Designing a minibinder against YbeY

The target is endoribonuclease YbeY from Planctomycetota.

Target sequence: MIVEIANLQKHHKIKNSIITRAAKEVLGKKFNDAKLSIAFVDNKEIKKLNNRYFNVNEVTDVIAFPLNNRKSALNGEIVVSVETAVDTAIKENIDVEAEIILYVVHGLLHLLGYRDGDRNDARIMHEKESNILKALGYNVPTVEDGFQ

Starting binder: MKRKDISDFSSIDDLIEFAKGQPPKELLPLADLIDQIKNLPPEERKKYEKALKELEKAEKKAFEEAKKNQ

This is the structural model for those sequences.
């Protein structure tokens, strides 16, 4: 597994070791040949990317680009807004690092083919995210806690 | 992953060969190069017109591949 990390923002420090652990926890041994590029950016940059590729001129939390469709090798790019993670963590009174890792995990699950376009798919994905975050040592409440 | 700068290339021809080369390029480095060229002064930007065309072609190809894999 190759995990390339680019920290392109100053809102919060990024610990490369925890990012790599998150990738290993999500992908496991099945995707040991994976090549991942994970970029940590501000809201200005991710809004620009969201507009460039999806014609949506809005900030978003994470974007995932699955670059190939090979059974034995996963190649993908993930872009995380750390500024959005910090803002959300402050608003919801939660750990900033946990919110950043949630966005990374969310992007990785999209590369694996998980979807959140309908209510049932979103529930499955959020359940997976919660279990992975707990395995990494975090306690992050999901938006769907208590509303399902 | 390394973001790319046009100054990472010894010449405009080297940049053109990068854009045409294999394997498929990653989207963020391509977007960086395209944006840097588009932000050059008009006279400098004209020197990169062929490189920009090849970079945009490579970006479109990479993005269409990403869409197929969703």
């Amino acid at each position: 597994m190759i995990v390339e990390i680019a920290n392109l923002q100053k809102h919060h420090k990024i610990k490369n070791s925890i990012i790599t652990r998150a990738a290993k926890e999500v992908l496991g041994k099945k995707f040991n040949d994976a090549k991942l590029s994970i970029a940590f950016v501000d809201n200005k940059e991710i809004k620009k990317l969201n507009n460039r590729y999806f014609n949506v001129n809005e900030v978003t939390d994470v974007i995932a680009f699955p670059l190939n469709n090979r059974k034995s090798a996963l190649n993908g790019e993930i872009v995380v807004s750390v500024e959005t993670a910090v803002d959300t963590a402050i608003k919801e009174n939660i750990d900033v690092e946990a919110e950043i890792i949630l966005y990374v995990v969310h992007g990785l699950l999209h590369l694996l083919g998980y979807r959140d376009g309908d209510r049932n798919d979103a529930r499955i994905m959020h359940e997976k995210e919660s279990n992975i975050l707990k395995a990494l040592g975090y306690n992050v409440p999901t938006v769907e806690d208590g509303f399902q | 992953m390394k973001r790319k700068d046009i100054s990472d290339f010894s010449s405009i021809d080297d940049l053109i060969e990068f854009a045409k080369g294999q394997p498929p390029k990653e989207l963020l480095p391509l977007a960086d190069l395209i944006d840097q060229i588009k932000n050059l002064p008009p006279e400098e930007r004209k020197k990169y017109e062929k490189a920009l065309k090849e970079l945009e072609k490579a970006e479109k190809k990479a993005f269409e591949e990403a869409k197929k894999n969703q």

All structures here are computed, so every effect on binding is a prediction rather than a measurement.

1. Q: How does the binder fare with phenylalanine in place of Glu26, isoleucine in place of Pro29 and glycine in place of Ala31?

A: It ranks worse than the starting design, which remains the incumbent. Phe26 trades a hydrogen bond to target Ser37 for broader packing along that strand, and Ile29 finds no steady partner. Gly31 largely loses contact with target Arg52 and may loosen the binder's second helix, though no edit is tested alone.

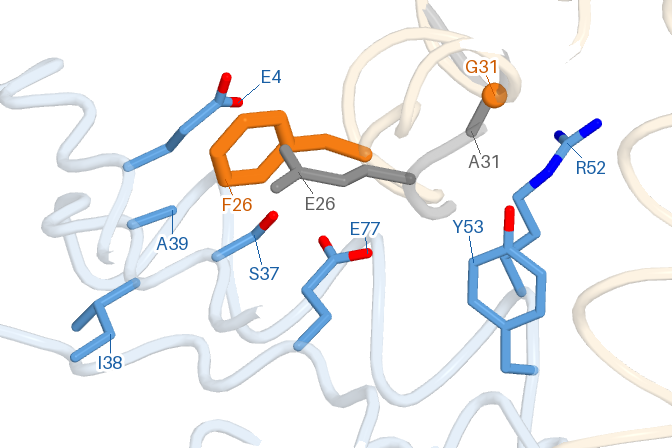
Phe26 and Gly31 near target Ser37, Arg52 and Glu77, with old side chains gray, new ones orange and target residues blue. Throughout, dashed lines are the polar contacts of just the one model drawn; only those that persist from model to model count as bonds in the text.

2. Q: What about isoleucine in place of Asp35, with leucines in place of Ala66 and Gln70?

A: This design is predicted to bind far worse, with no reliable pose. Isoleucine cannot reproduce Asp35's salt bridges to target Lys48 and Arg52. Leucine may also be too bulky where Ala66 rests against target Phe65 and Pro66.

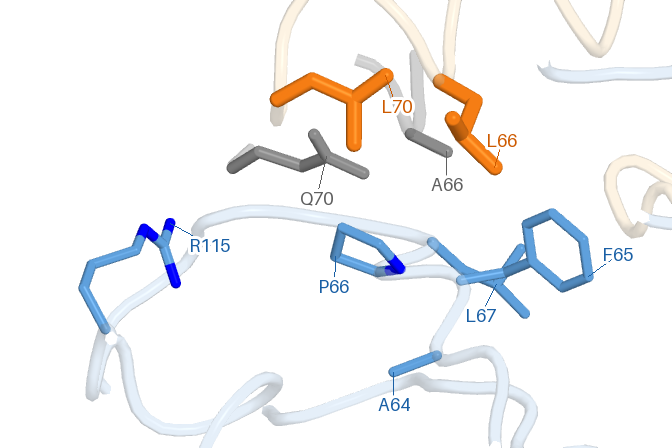
Leu66 and Leu70 with target Phe65, Pro66 and Arg115.

3. Q: Suppose aspartate goes in place of Leu28, and glutamine in place of Glu65?

A: The design ranks far worse and cannot be placed confidently. Glu65 only grazes the target, whereas Leu28 sits against target Val79, its backbone hydrogen-bonded to target Glu77. Putting a negative charge between a hydrophobic side chain and an acid is the likelier problem.

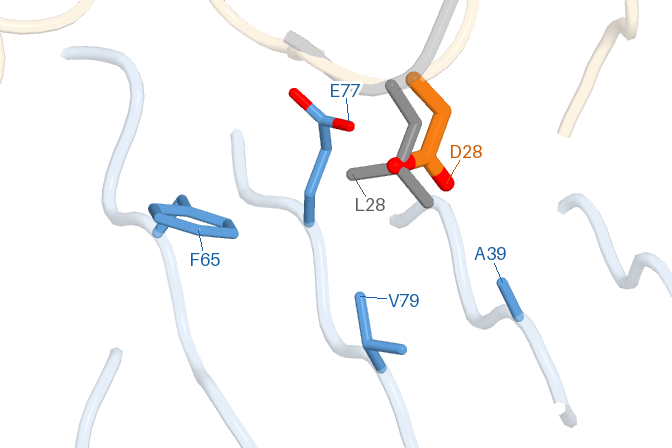
Asp28 with target Glu77 and Val79.

4. Q: How do tyrosines in place of Ile34 and Glu65 perform?

A: They underperform badly in silico, leaving the pose uncertain. Ile34 only brushes target Arg52, and Glu65 skims target Pro66 to Asn68. Such light contacts do not explain so large a drop.

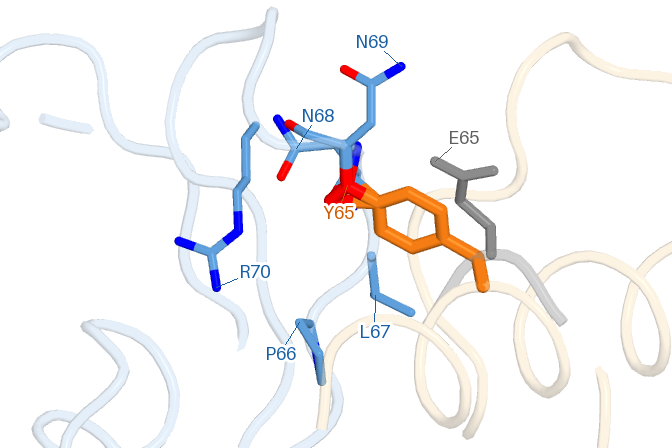
Tyr65 beside target Pro66 to Arg70.

5. Q: What follows from glutamine in place of Asp35 and methionine in place of Glu59?

A: Predicted binding is far weaker, and no dependable pose emerges. Both binder acids form salt bridges with target Arg52; Asp35 also pairs with target Lys48, and Glu59 hydrogen-bonds to target Tyr53. Neutralizing both probably leaves this basic helix without its partners.

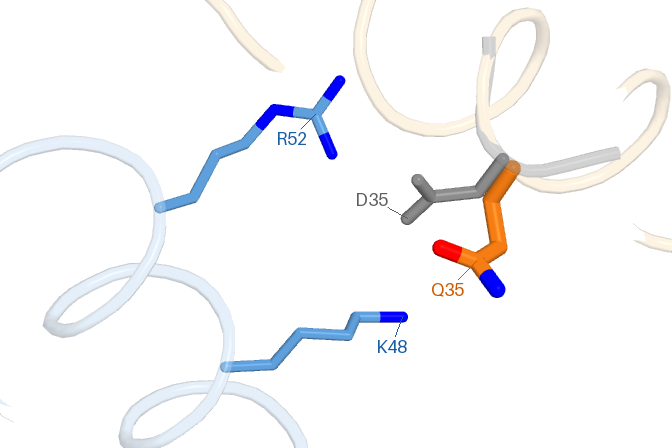
Gln35 with target Lys48 and Arg52.

6. Q: And serines in place of Phe63 and Asn69?

A: The modelled interface deteriorates sharply, with no trustworthy pose. Binder Phe63 nestles among target Tyr53, Phe54 and Phe65, while binder Asn69 hydrogen-bonds to the target backbone at Pro66, Asn68 and Asn69. Serine is probably too small to cover the rings, and may not reach that backbone.

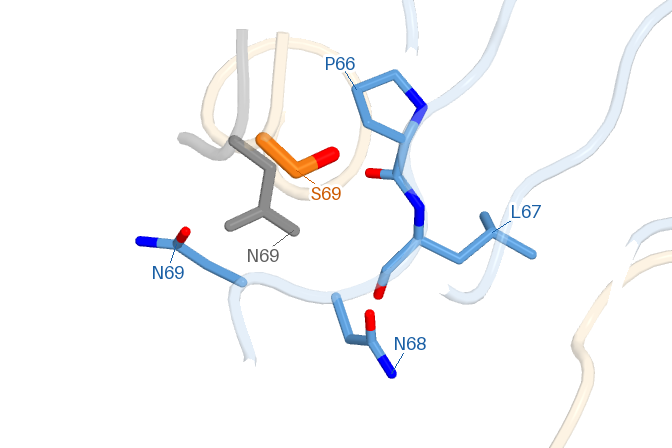
Ser69 beside target Pro66 to Asn69.

7. Q: What happens with alanine in place of Glu26 and histidine in place of Leu27?

A: The design ranks far worse, and its placement is unresolved. Alanine cannot keep Glu26's hydrogen bond to target Ser37. Leu27 lies against target Tyr53 and Phe65, a hydrophobic surface that the more polar histidine may suit poorly.

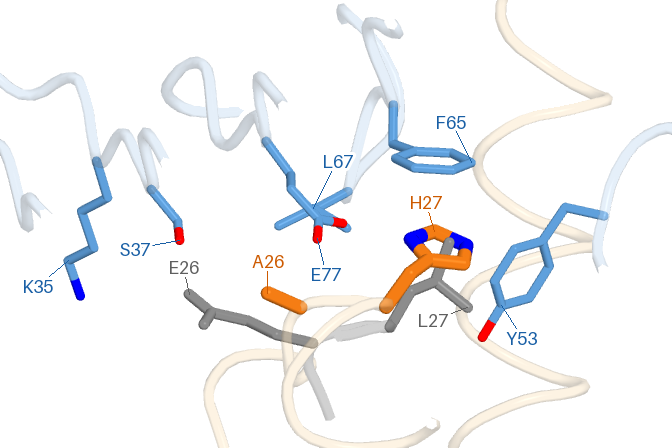
Ala26 and His27 with target Ser37, Tyr53 and Phe65.

8. Q: Where do alanine in place of Met1 and methionine in place of Pro29 lead?

A: This design is predicted to bind better and becomes the incumbent. Ala1 gives up packing on target Glu4 and Ser37, and Met29 has no stable contact, so any benefit seems indirect. Elsewhere, binder Leu27 gains a backbone hydrogen bond to target Tyr53, and binder Glu26 no longer crowds the like charges of target Glu4 and Glu77.

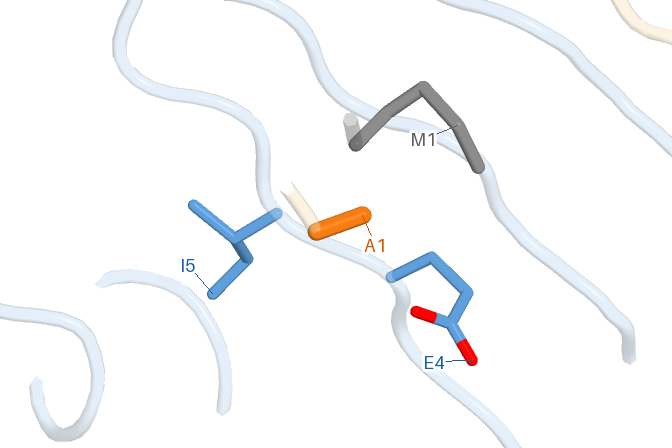
Ala1 with target Glu4 and Ile5.

9. Q: Next, what of threonine in place of Asp5, arginine in place of Glu26 and proline in place of Met29?

A: The modelled interface improves, and all three edits carry forward. Arg26 hydrogen-bonds to target Asn75 and the backbone of target Lys35 and Gly76, while removing an acid from beside target Glu77. Thr5 and the restored Pro29 contribute little or no contact, making Arg26 the plausible, though unproven, cause.

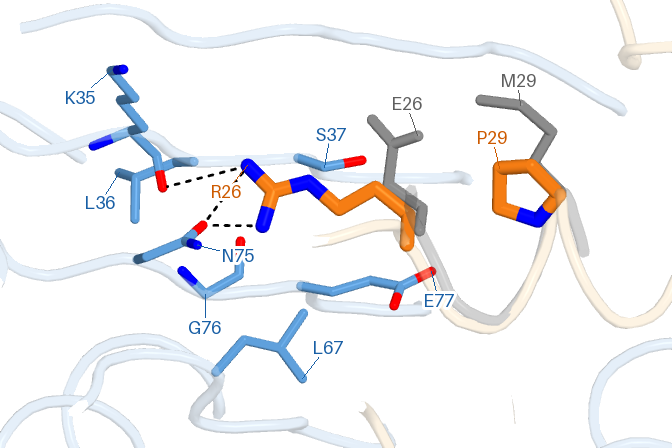
Arg26 and Pro29 with target Lys35, Asn75, Gly76 and Glu77.

10. Q: How does the incumbent respond to methionine in place of Ala1 and leucine in place of Phe63?

A: It is predicted to bind more weakly, so neither edit stays. Met1 keeps the backbone hydrogen bond to target Ile5 but loses packing on target Ala6. Leu63 holds target Tyr53 yet loses target Phe54, suggesting that this aromatic cluster prefers a ring.

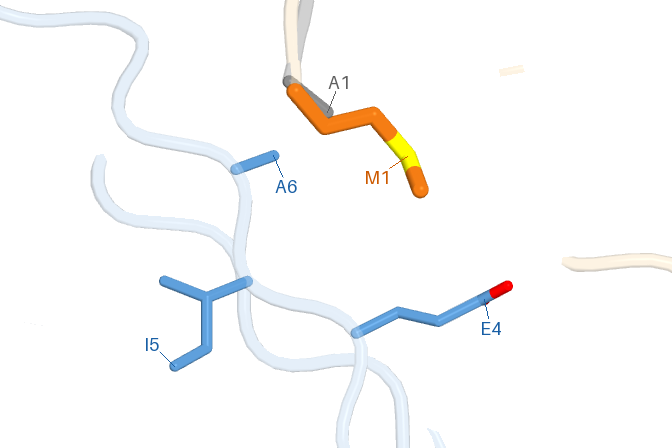
Met1 with target Glu4, Ile5 and Ala6.

11. Q: What comes of tryptophan in place of Ala1 and phenylalanine in place of Leu27?

A: The pair ranks far worse, without a credible pose. Leu27 fits against target Tyr53 and Phe65 while its backbone hydrogen-bonds to target Tyr53 and Glu77. A rigid ring could disrupt that arrangement, although bulky Trp1 beside target Ile5 and Ala6 might also contribute.

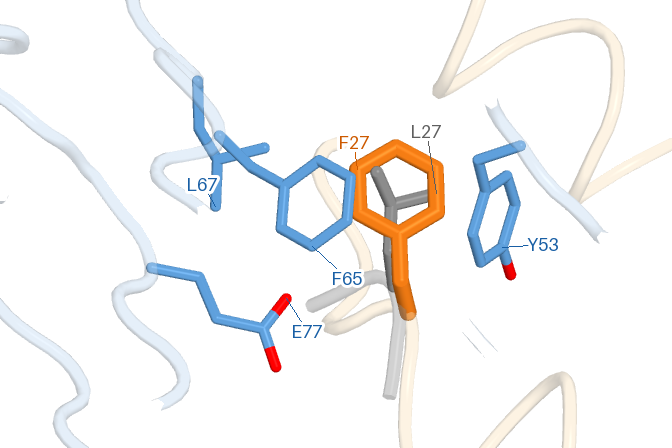
Phe27 with target Tyr53, Phe65 and Glu77.

12. Q: What if glutamate goes in place of Gln22, and phenylalanine in place of Arg26?

A: The design outperforms the incumbent in silico and replaces it. Position 22 has no lasting target contact either way. Phe26 surrenders arginine's hydrogen bonds but adds packing on target Leu36 and Leu67, and binder Leu28 and Phe63 pick up target Leu8 and Phe65, respectively. Phe26 also appears in design 1, so that setback may reflect its companion edits or different background.

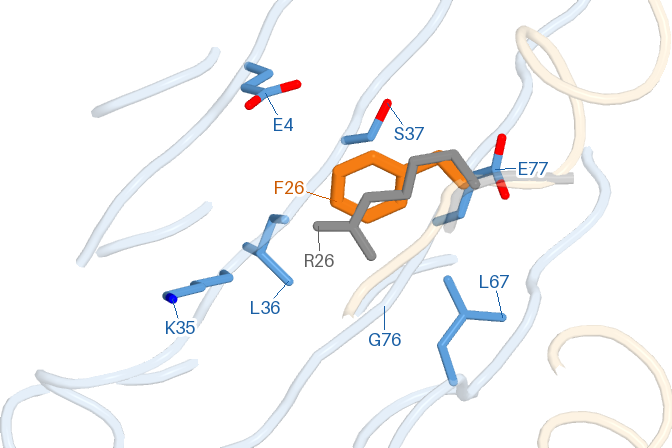
Phe26 with target Leu36, Ser37, Leu67 and Glu77.

13. Q: How do arginine in place of Leu27 and tyrosine in place of Leu28 compare?

A: They are predicted to bind far worse, and the binder shifts. Arg27 gains a salt bridge to target Glu77 and Tyr28 a hydrogen bond to target Glu45. However, both backbone hydrogen bonds to target Glu77 disappear, as do position 27's aromatic packing and binder Asp35's bridge to target Lys48. The new polar contacts apparently cannot compensate.

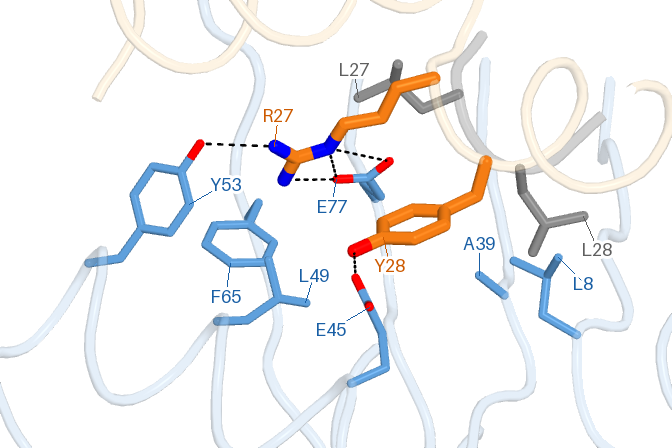
Arg27 and Tyr28 with target Glu45, Tyr53, Phe65 and Glu77.

14. Q: What about isoleucine in place of Leu28 and glutamate in place of Asp32?

A: This design ranks worse. Ile28 retains target Leu49 and Val79 but loses target Leu8, and binder Leu27 loses its backbone hydrogen bond to target Tyr53. Glu32 still faces the like charge of target Glu45. Isoleucine's earlier branching may fit less well, but the two edits are not separated.

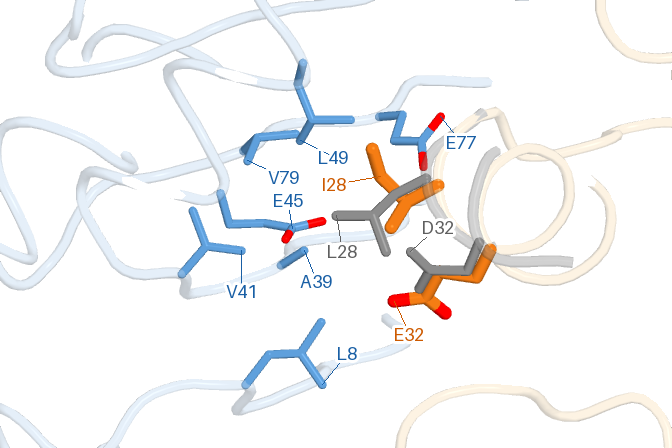
Ile28 and Glu32 with target Leu8, Glu45, Leu49 and Val79.

15. Q: What results from methionine in place of Ala1 and glutamate in place of Lys2?

A: Predicted binding is about the same, and the incumbent stands. Where Ala1 now only skims the target, Met1 touches target Ala6 and forms a backbone hydrogen bond with target Ile5. Position 2 grazes target Leu8 with either charge. Methionine's apparent harmlessness points toward Leu63 as the liability in design 10.

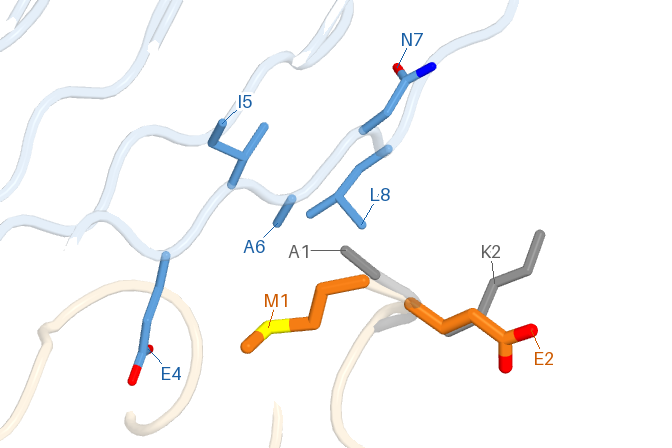
Met1 and Glu2 beside target Glu4 to Leu8.

16. Q: How does the binder do with methionine in place of Lys2 and phenylalanines in place of Arg3 and Leu27?

A: It underperforms heavily in silico, and no convincing pose is found. Lys2 contributes little contact, but replacing Arg3 removes the charge that pairs with target Glu45. Phe27, shared with design 11, again comes under suspicion beside target Tyr53 and Phe65.

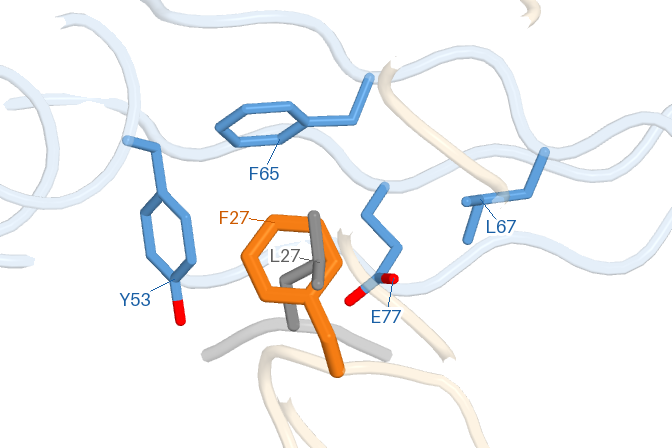
Phe27 with target Tyr53, Phe65, Leu67 and Glu77.

The best overall is design 12, which carries Ala1, Thr5, Glu22 and Phe26. It ranks far better than the start, with a confidently predicted interface.

Final binder: AKRKTISDFSSIDDLIEFAKGEPPKFLLPLADLIDQIKNLPPEERKKYEKALKELEKAEKKAFEEAKKNQ

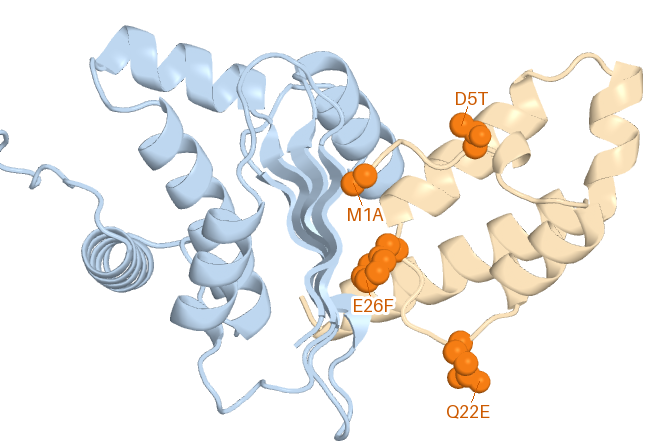
The final complex, with the target pale blue, the binder pale orange and side chains that differ from the start as orange spheres.

Although edits always come in groups, the predictions favor a consistent hydrophobic center: binder Phe26 against target Leu36 and Leu67, Leu27 against target Tyr53 and Phe65, Leu28 against target Leu8, Leu49 and Val79, and Phe63 in the target's aromatic cluster. Around it, they favor binder acids at 35 and 59 for target Lys48 and Arg52, and Arg3 for target Glu45. Small alanines at binder positions 31 and 66 and the hydrogen-bonding Asn69 also appear worth keeping.

The predictions argue against replacing either central leucine, even with another hydrophobic residue, against shrinking binder Phe63, and against neutralizing the salt bridges. An acid at binder position 26, beside target Glu77, also seems best avoided.